Nanobody mutations at the interface with Gar1

The target is the H/ACA RNA-protein complex protein Gar1 from Candidatus Methanomethylophilaceae archaeon.

Target sequence: MDYLGEVETITHDGKIIVRAVTTPDVNNTVFDSLEHKIGTVKRVFGPVDSPYVTVLPTTKADLNGYLNKKTYFKGENRNGKDKGRRGRN

Starting nanobody, the binder, numbered sequentially along its chain: QVQLVESGGGLVQPGGSLRLSCAASGSADYVLYRGWYRQAPGKQRELVAHIYSSGSTRYADSVKGRFTISRDNAKNTVYLQMNSLKPEDTAVYYCNELSLEEAEDEDEDDDIEDSWGQGTQVTVSS

Computed backbone of the complex, before any changes:
């Protein structure tokens, strides 16, 4: 698992906004520091040197507990039969 | 929508100081950061400083220890205090804000707003 960044804000409709240090792919799974699933990546936005990530949580209960917490992600395995780099651009 | 207006630029001698201001008008549901970028003639625009919604700050290496970003939330204004100015600091300085507007339908993506001011010239010369 790779470090994603810290949760910066939570929207009223229950989206988690992470200030990221890297750019995951959409639908990657996001975890807390104890490896518990938080949710999935919905969108990546912002400038290249300060990316932001919208995470859709698995549950909308108690979301404020994630504020300022470190997050991690797990990408898809790209070493299989895929000969191309489809997510690199 | 958010509109940004910079002020405080000018001509100053090396070693001098200036304070830039960036007043924001309008509204956004979530301001992610405000900051300053600069662009010297013939160069690409570069980050100078960000202040994030948490209050944390980030600076370009070339300005650390000399420049300070701050904010006054009551006035919806961000400041850049520039001390020990050098000729290399000569540039147009732009205020910038990244923000979100929540979509009415929670299943839709929020609107991303990347707002820029018109710029203010800073010239450091003897």
């Amino acid at each position: 698992m790779d470090y994603l960044g810290e949760v910066e804000t939570i929207t009223h409709d229950g989206k988690i906004i992470v200030r990221a240090v890297t750019t995951p792919d959409v639908n990657n799974t996001v975890f807390d520091s104890l490896e518990h699933k938080i949710g999935t990546v919905k969108r990546v936005f912002g400038p290249v040197d300060s990316p932001y990530v919208t995470v859709l949580p698995t549950t909308k209960a108690d979301l404020n507990g994630y504020l300022n917490k470190k997050t991690y992600f797990k990408g898809e395995n790209r070493n299989g039969k895929d000969k191309g780099r489809r997510g690199r651009n | 929508q958010v509109q940004l207006v910079e002020s405080g630029g000018g001509l100053v001698q090396p070693g001098g100081s200036l304070r830039l201001s960036c007043a924001a008008s309008g509204s956004a549901d979530y301001v992610l950061y405000r900051g300053w970028y600069r662009q010297a003639p013939g160069k690409q625009r570069e980050l100078v400083a960000h202040i994030y919604s948490s209050g944390s700050t980030r600076y370009a290496d070339s300005v650390k220890g000399r420049f300070t970003i701050s904010r006054d939330n009551a006035k919806n204004t961000v400041y850049l205090q520039m001390n020990s100015l050098k000729p290399e600091d000569t540039a147009v300085y732009y205020c910038n804000e990244l923000s979100l507007e929540e979509a009415e339908d929670e299943d839709e993506d929020d609107d991303i707003e990347d707002s820029w001011g018109q710029g203010t010239q800073v010239t450091v010369s003897s």

All structures and outcomes here are computed predictions, and none has been tested experimentally.

1. How does Y52R rate for affinity against the template, the best design so far: positive, negative or null? Negative, by prediction. In CDR2, the binder's Tyr52 lies against target Arg19. Arginine keeps that contact but brings two positive charges together, and their repulsion probably contributes to the loss. The binder's Leu98 also parts from target Phe45. The starting design remains the template.

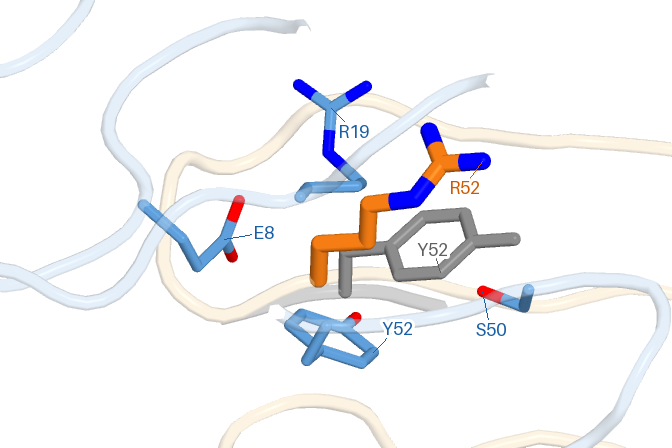
Y52R near target Glu8, Arg19, Ser50 and Tyr52, with the old side chain gray, the new one orange and target residues blue. Throughout, dashed lines are the polar contacts of just the one model drawn; the text counts only contacts that most of the models share.

2. Can E102H be regarded as beneficial for engaging the target? No, it is predicted to be detrimental. The binder's Glu102, in CDR3, touches target Thr11, His12 and Asp13 and hydrogen bonds to the backbone of the last two. Histidine keeps only the Asp13 contact, and the binder's Glu106 loses hold of target Asp13 and Lys60. Those backbone bonds seem to outweigh the cost of placing glutamate near an aspartate, and Glu102 stays.

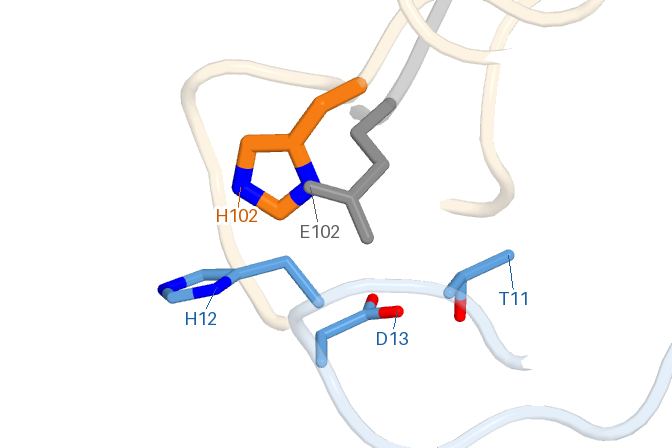
E102H beside target Thr11, His12 and Asp13.

3. Is it true that E102Y+D109G would impair recognition of the target? True, the model expects impairment. The binder's Tyr102 touches target Thr11 and His12 without the glutamate's backbone bonds. Also in CDR3, Asp109 rests against target Arg43, whereas glycine only grazes target Lys15. The binder's Tyr30 trades target Thr11 and His12 for Glu8. Either mutation could be responsible, and neither is kept.

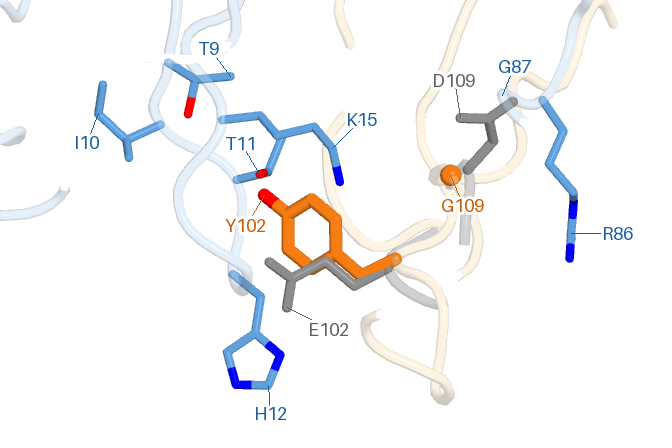
E102Y+D109G with nearby target residues including Thr11, His12 and Lys15.

4. Is the Y33G+E106A variant a poorer binder than the template? Yes, far poorer in the prediction. In the template, Tyr33 of CDR1 covers target Pro47 and Tyr52, while Glu106 of CDR3 touches target Asp13 and forms a salt bridge with Lys60. The variant cannot be placed reliably, so its contacts are unknown. Removing the ring is a plausible cause, but the effects cannot be separated. Both mutations are dropped.

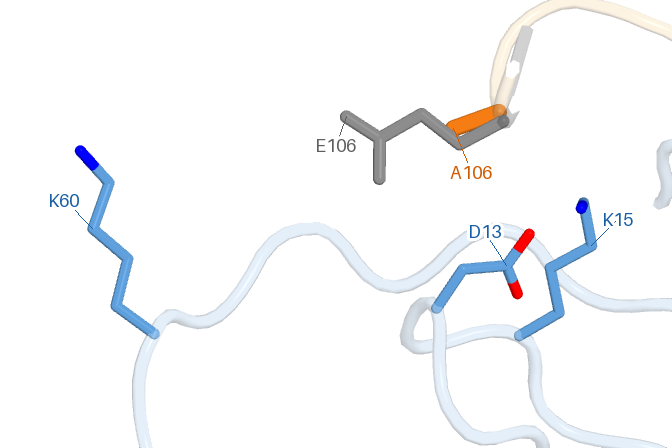
E106A near target Asp13, Lys15 and Lys60.

5. Would you rate L98F positive, negative or null for affinity? Positive, according to the model. The binder's Leu98, in CDR3, touches target Phe45 and Tyr52. Phenylalanine keeps both and extends to Gly46 and Pro47, suggesting that a broad ring covers this nonpolar patch more fully. The binder's Asp109 also gains a salt bridge with target Arg43. L98F enters the template.

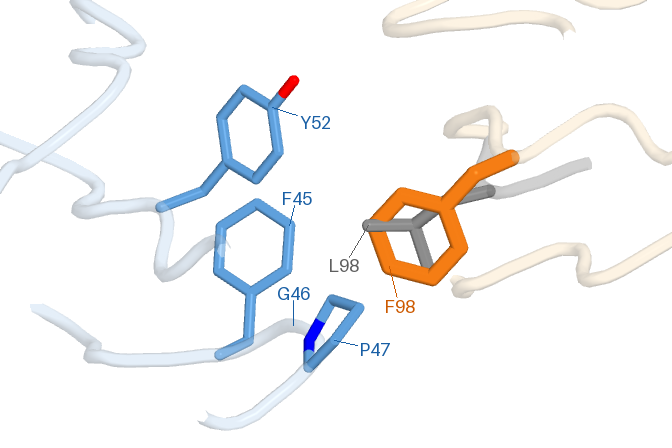
L98F against target Phe45, Gly46, Pro47 and Tyr52.

6. Does Y52M+S53K benefit engagement of the target? No, the computed effect is detrimental. Methionine at binder position 52 still touches target Arg19. Next door in CDR2, Ser53 hydrogen bonds to target Glu8; lysine bonds to it through the backbone and reaches Thr9, but forms no salt bridge. With so much contact retained, the cause is unclear. The template is unchanged.

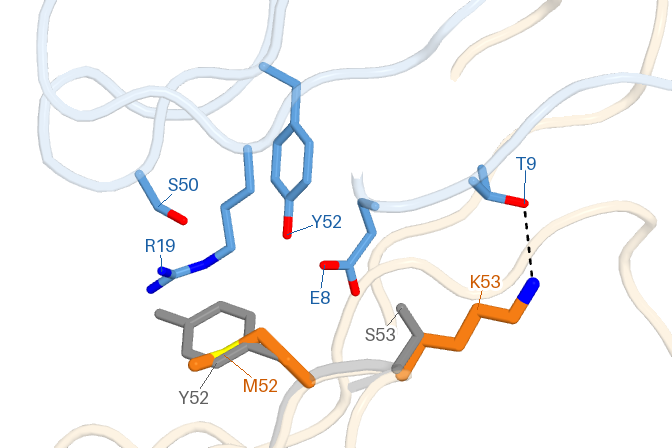
Y52M+S53K near target Glu8, Thr9, Arg19, Ser50 and Tyr52.

7. True or false: Y52W+E102D would impair recognition? True, and severely so in the model. The binder's Trp52 keeps the contact with target Arg19 and adds a hydrogen bond to target Tyr52. The binder's Asp102 bonds to target His12 but loses the backbone bonds to His12 and Asp13, while remaining near Asp13's negative charge. Aspartate may be too short, though the bulky tryptophan could share the blame. Neither is retained.

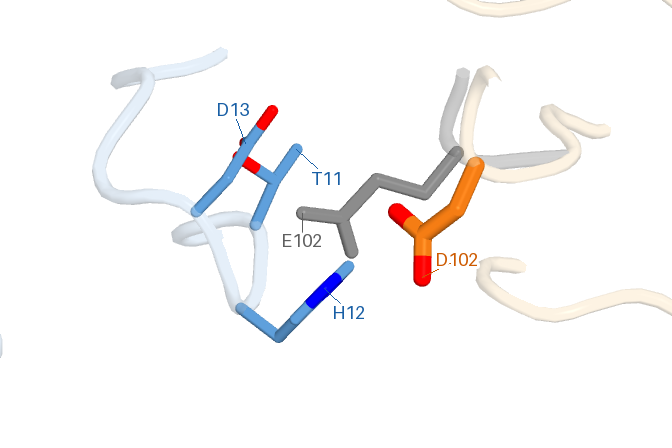
E102D beside target Thr11, His12 and Asp13.

8. Does S56R+E108Q make a poorer binder than the template? No, the two are predicted to be about equivalent. The binder's Ser56, in CDR2, only brushes target Arg19, and arginine there forms a salt bridge with target Glu6. Position 108 in CDR3 bonds to target Lys15 through its backbone, which glutamine does equally well. The new salt bridge brings no evident net gain, and the template stands.

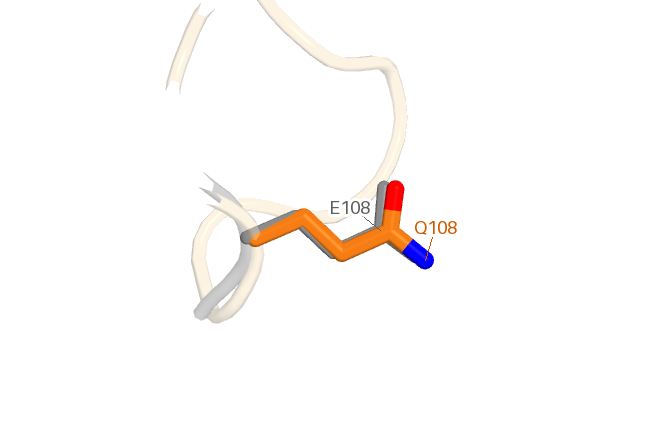
E108Q, with no target residue close enough to be drawn.

9. Is Y33F+E106P positive, negative or null for affinity? The prediction is positive. In the current template, Tyr33 touches only target Tyr52, while phenylalanine reaches Pro47 as well. The binder's Pro106 keeps the glutamate's contact with target Asp13 and its backbone bond to Lys15, giving up the Lys60 salt bridge, which therefore appears dispensable. Better ring contact, a stiffer CDR3 or less negative charge near Asp13 could each help. Both mutations are carried forward.

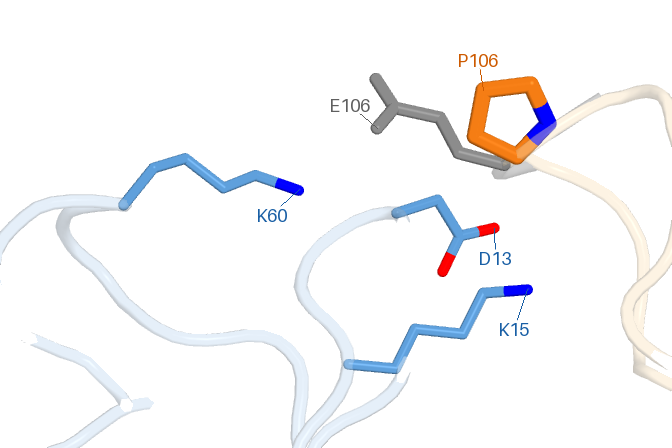
E106P near target Asp13, Lys15 and Lys60.

10. Can F33G+L100F be counted as beneficial? No, it is predicted to be strongly detrimental. The template's Phe33 lies over target Pro47 and Tyr52, and its Leu100, in CDR3, sits against target Ile17 and Phe45. The model finds no dependable arrangement for the variant. Both variants with Gly33 fare very badly, which suggests the side chain matters, but each has a second mutation, and Phe100 might crowd its site. The pair is discarded.

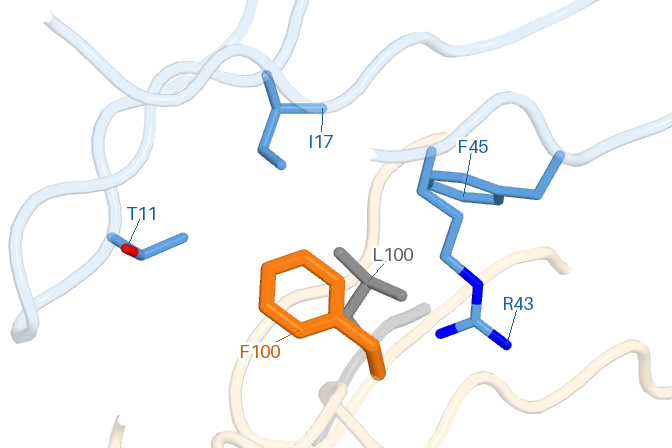
L100F among target Thr11, Ile17, Arg43 and Phe45.

11. Is it true that F33L would impair recognition? Yes, recognition is expected to suffer. Leucine at binder position 33 still touches target Tyr52 but no longer Pro47, and the binder's Tyr52 loses its hydrogen bond to target Ser50. This single mutation suggests that hydrophobicity alone is insufficient and that a flat ring fits better. Phe33 stays in the template.

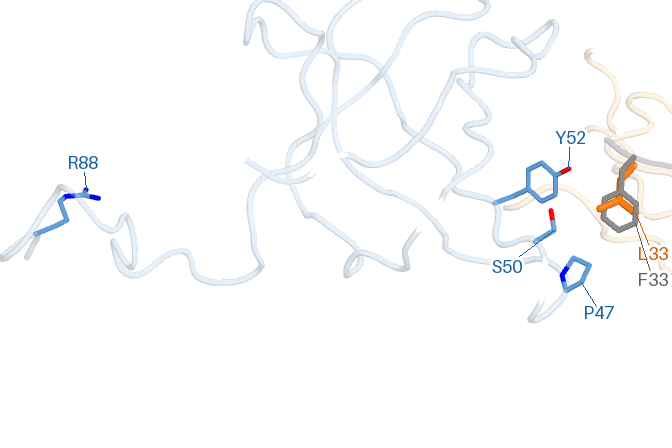
F33L near target Pro47, Ser50 and Tyr52.

12. Is the F33H+S54N+R58K variant a poorer binder than the template? No, it is predicted to be a better one. The binder's His33 preserves the ring contacts with target Pro47 and Tyr52 and adds a hydrogen bond to that tyrosine. In CDR2, Ser54 only skims target Glu8, Arg19 and Asn68, whereas asparagine hydrogen bonds to Asn68. Lys58 keeps the arginine's bond to the backbone of target Asp49, with less close contact. The binder's Ser53 gains backbone bonds with target Glu8, and framework Leu47 meets Asp49. The added polar bonds may explain the gain, but no mutation can be credited alone. All three join the template.

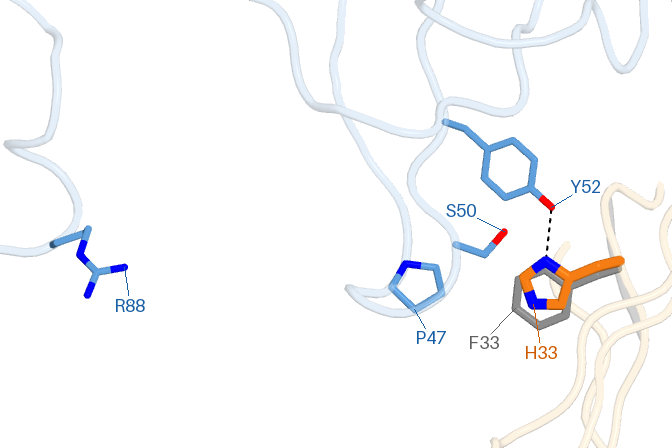
F33H near target Pro47, Ser50 and Tyr52.

13. How does Y30N rate for affinity: positive, negative or null? Negative, as modelled. The binder's Tyr30, in CDR1, lies along target Thr9 and Thr11 and hydrogen bonds to the backbone of His12. Asparagine keeps only the Thr11 contact, probably because it is too short to span this stretch. The binder's Glu102 also trades close contact with target Asp13 for Thr11. Tyr30 is kept.

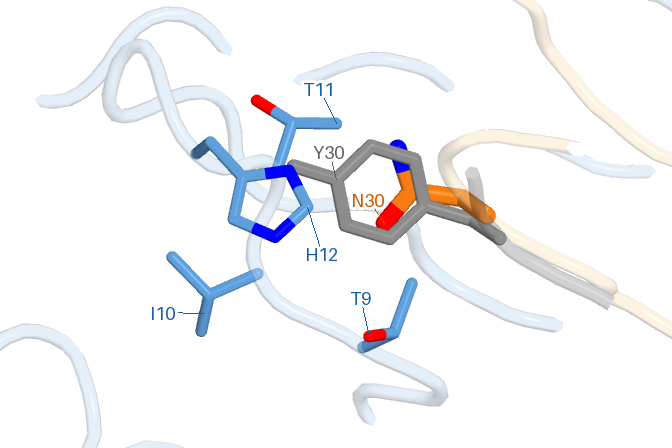
Y30N beside target Thr9, Ile10, Thr11 and His12.

14. Is L32A+N54D+D109N beneficial for engaging the target? No, the model finds it highly detrimental. In the template, Leu32 of CDR1 nestles against target Ile17, Phe45 and Tyr52, Asn54 bonds to target Asn68, and Asp109 forms salt bridges with target Lys42 and Arg43. No trustworthy complex emerges for the variant. Shrinking the leucine, adding an acid near target Glu8 and neutralizing Asp109 could each be costly. None is adopted.

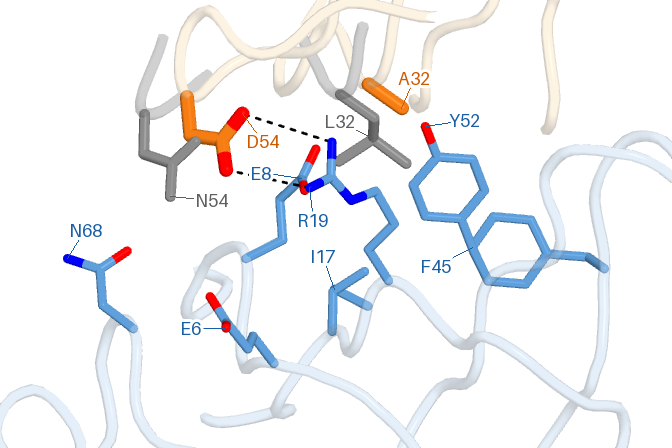
L32A+N54D with target residues including Glu8, Ile17, Phe45, Tyr52 and Asn68.

15. True or false: Y30N+D109E+I112D would impair recognition? True, with a large predicted loss. The binder's Asn30 makes only glancing contact with target Thr9, Ile10 and Thr11. Glu109 still touches target Arg43 but loses the salt bridges to it and to Lys42. In CDR3, Ile112 rests on target Arg43 and Phe45; aspartate pairs with Arg43 but sets a charge against the Phe45 ring. The loss exceeds that of Y30N alone, suggesting that one or both CDR3 mutations add harm. The template is retained.

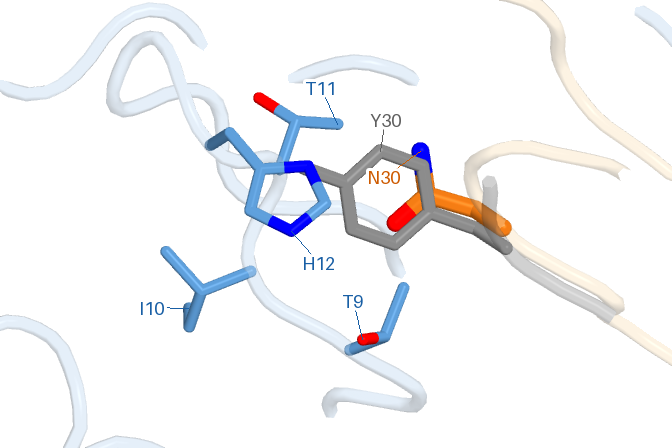
Y30N near target Thr9, Ile10, Thr11 and His12.

16. Does L32F give a poorer binder than the template? Yes, a much poorer one by prediction. Phenylalanine at binder position 32 touches the same target residues as leucine: Ile17, Phe45 and Tyr52. However, the binder's Leu100 loses contact with target Ile17 and Phe45, and its Ser53 loses a bond to the backbone of target Glu8. The larger ring seems to displace its neighbours, so Leu32 stays.

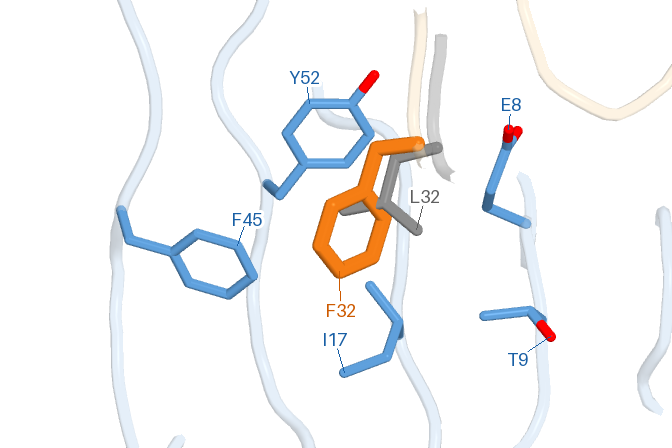
L32F among target Glu8, Thr9, Ile17, Phe45 and Tyr52.

The best design comes from trial 12. It carries Y33H+S54N+R58K+L98F+E106P relative to the start and is predicted to bind far better, with a confidently modelled interface.

Final sequence: QVQLVESGGGLVQPGGSLRLSCAASGSADYVLHRGWYRQAPGKQRELVAHIYSNGSTKYADSVKGRFTISRDNAKNTVYLQMNSLKPEDTAVYYCNEFSLEEAEDPDEDDDIEDSWGQGTQVTVSS

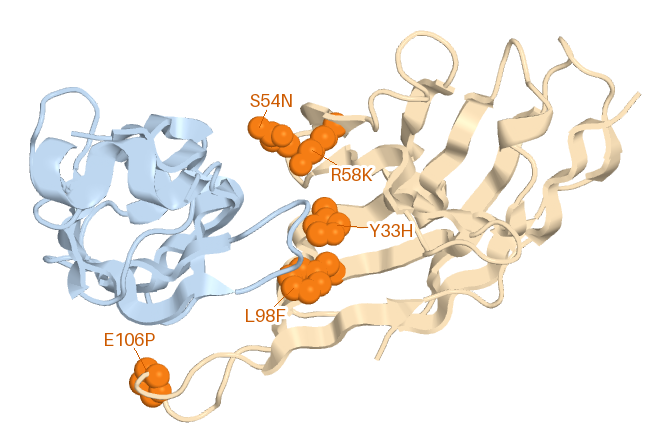
The final complex, with the target pale blue, the binder pale orange and the side chains that differ from the start as orange spheres.

The predictions favor a closely fitted cover for the target's nonpolar patch of Ile17, Phe45, Pro47 and Tyr52. On the binder, that means phenylalanine at 98, a ring such as histidine or phenylalanine at 33, and leucine at 32, where extra bulk is costly. Leu100 and Ile112 complete the cover, though neither is tested alone.

Around this patch, the predictions favor side chains with the reach for particular polar contacts. The binder's Tyr30 and Glu102 bond to the backbone of the target's His12 loop, while its Asp109 and Asp110 pair with target Lys42, Arg43 and Lys15. In CDR2, Tyr52 meets target Arg19 and Ser50, Ser53 holds Glu8, and Asn54 bonds to Asn68. Proline suits binder position 106, and lysine at 58 preserves the bond to target Asp49.

The predictions argue against a positive charge at binder position 52, shortening Tyr30, replacing Glu102 or removing the ring at 33. They also give little reason to pursue a new salt bridge for its own sake, especially at the expense of a nonpolar contact.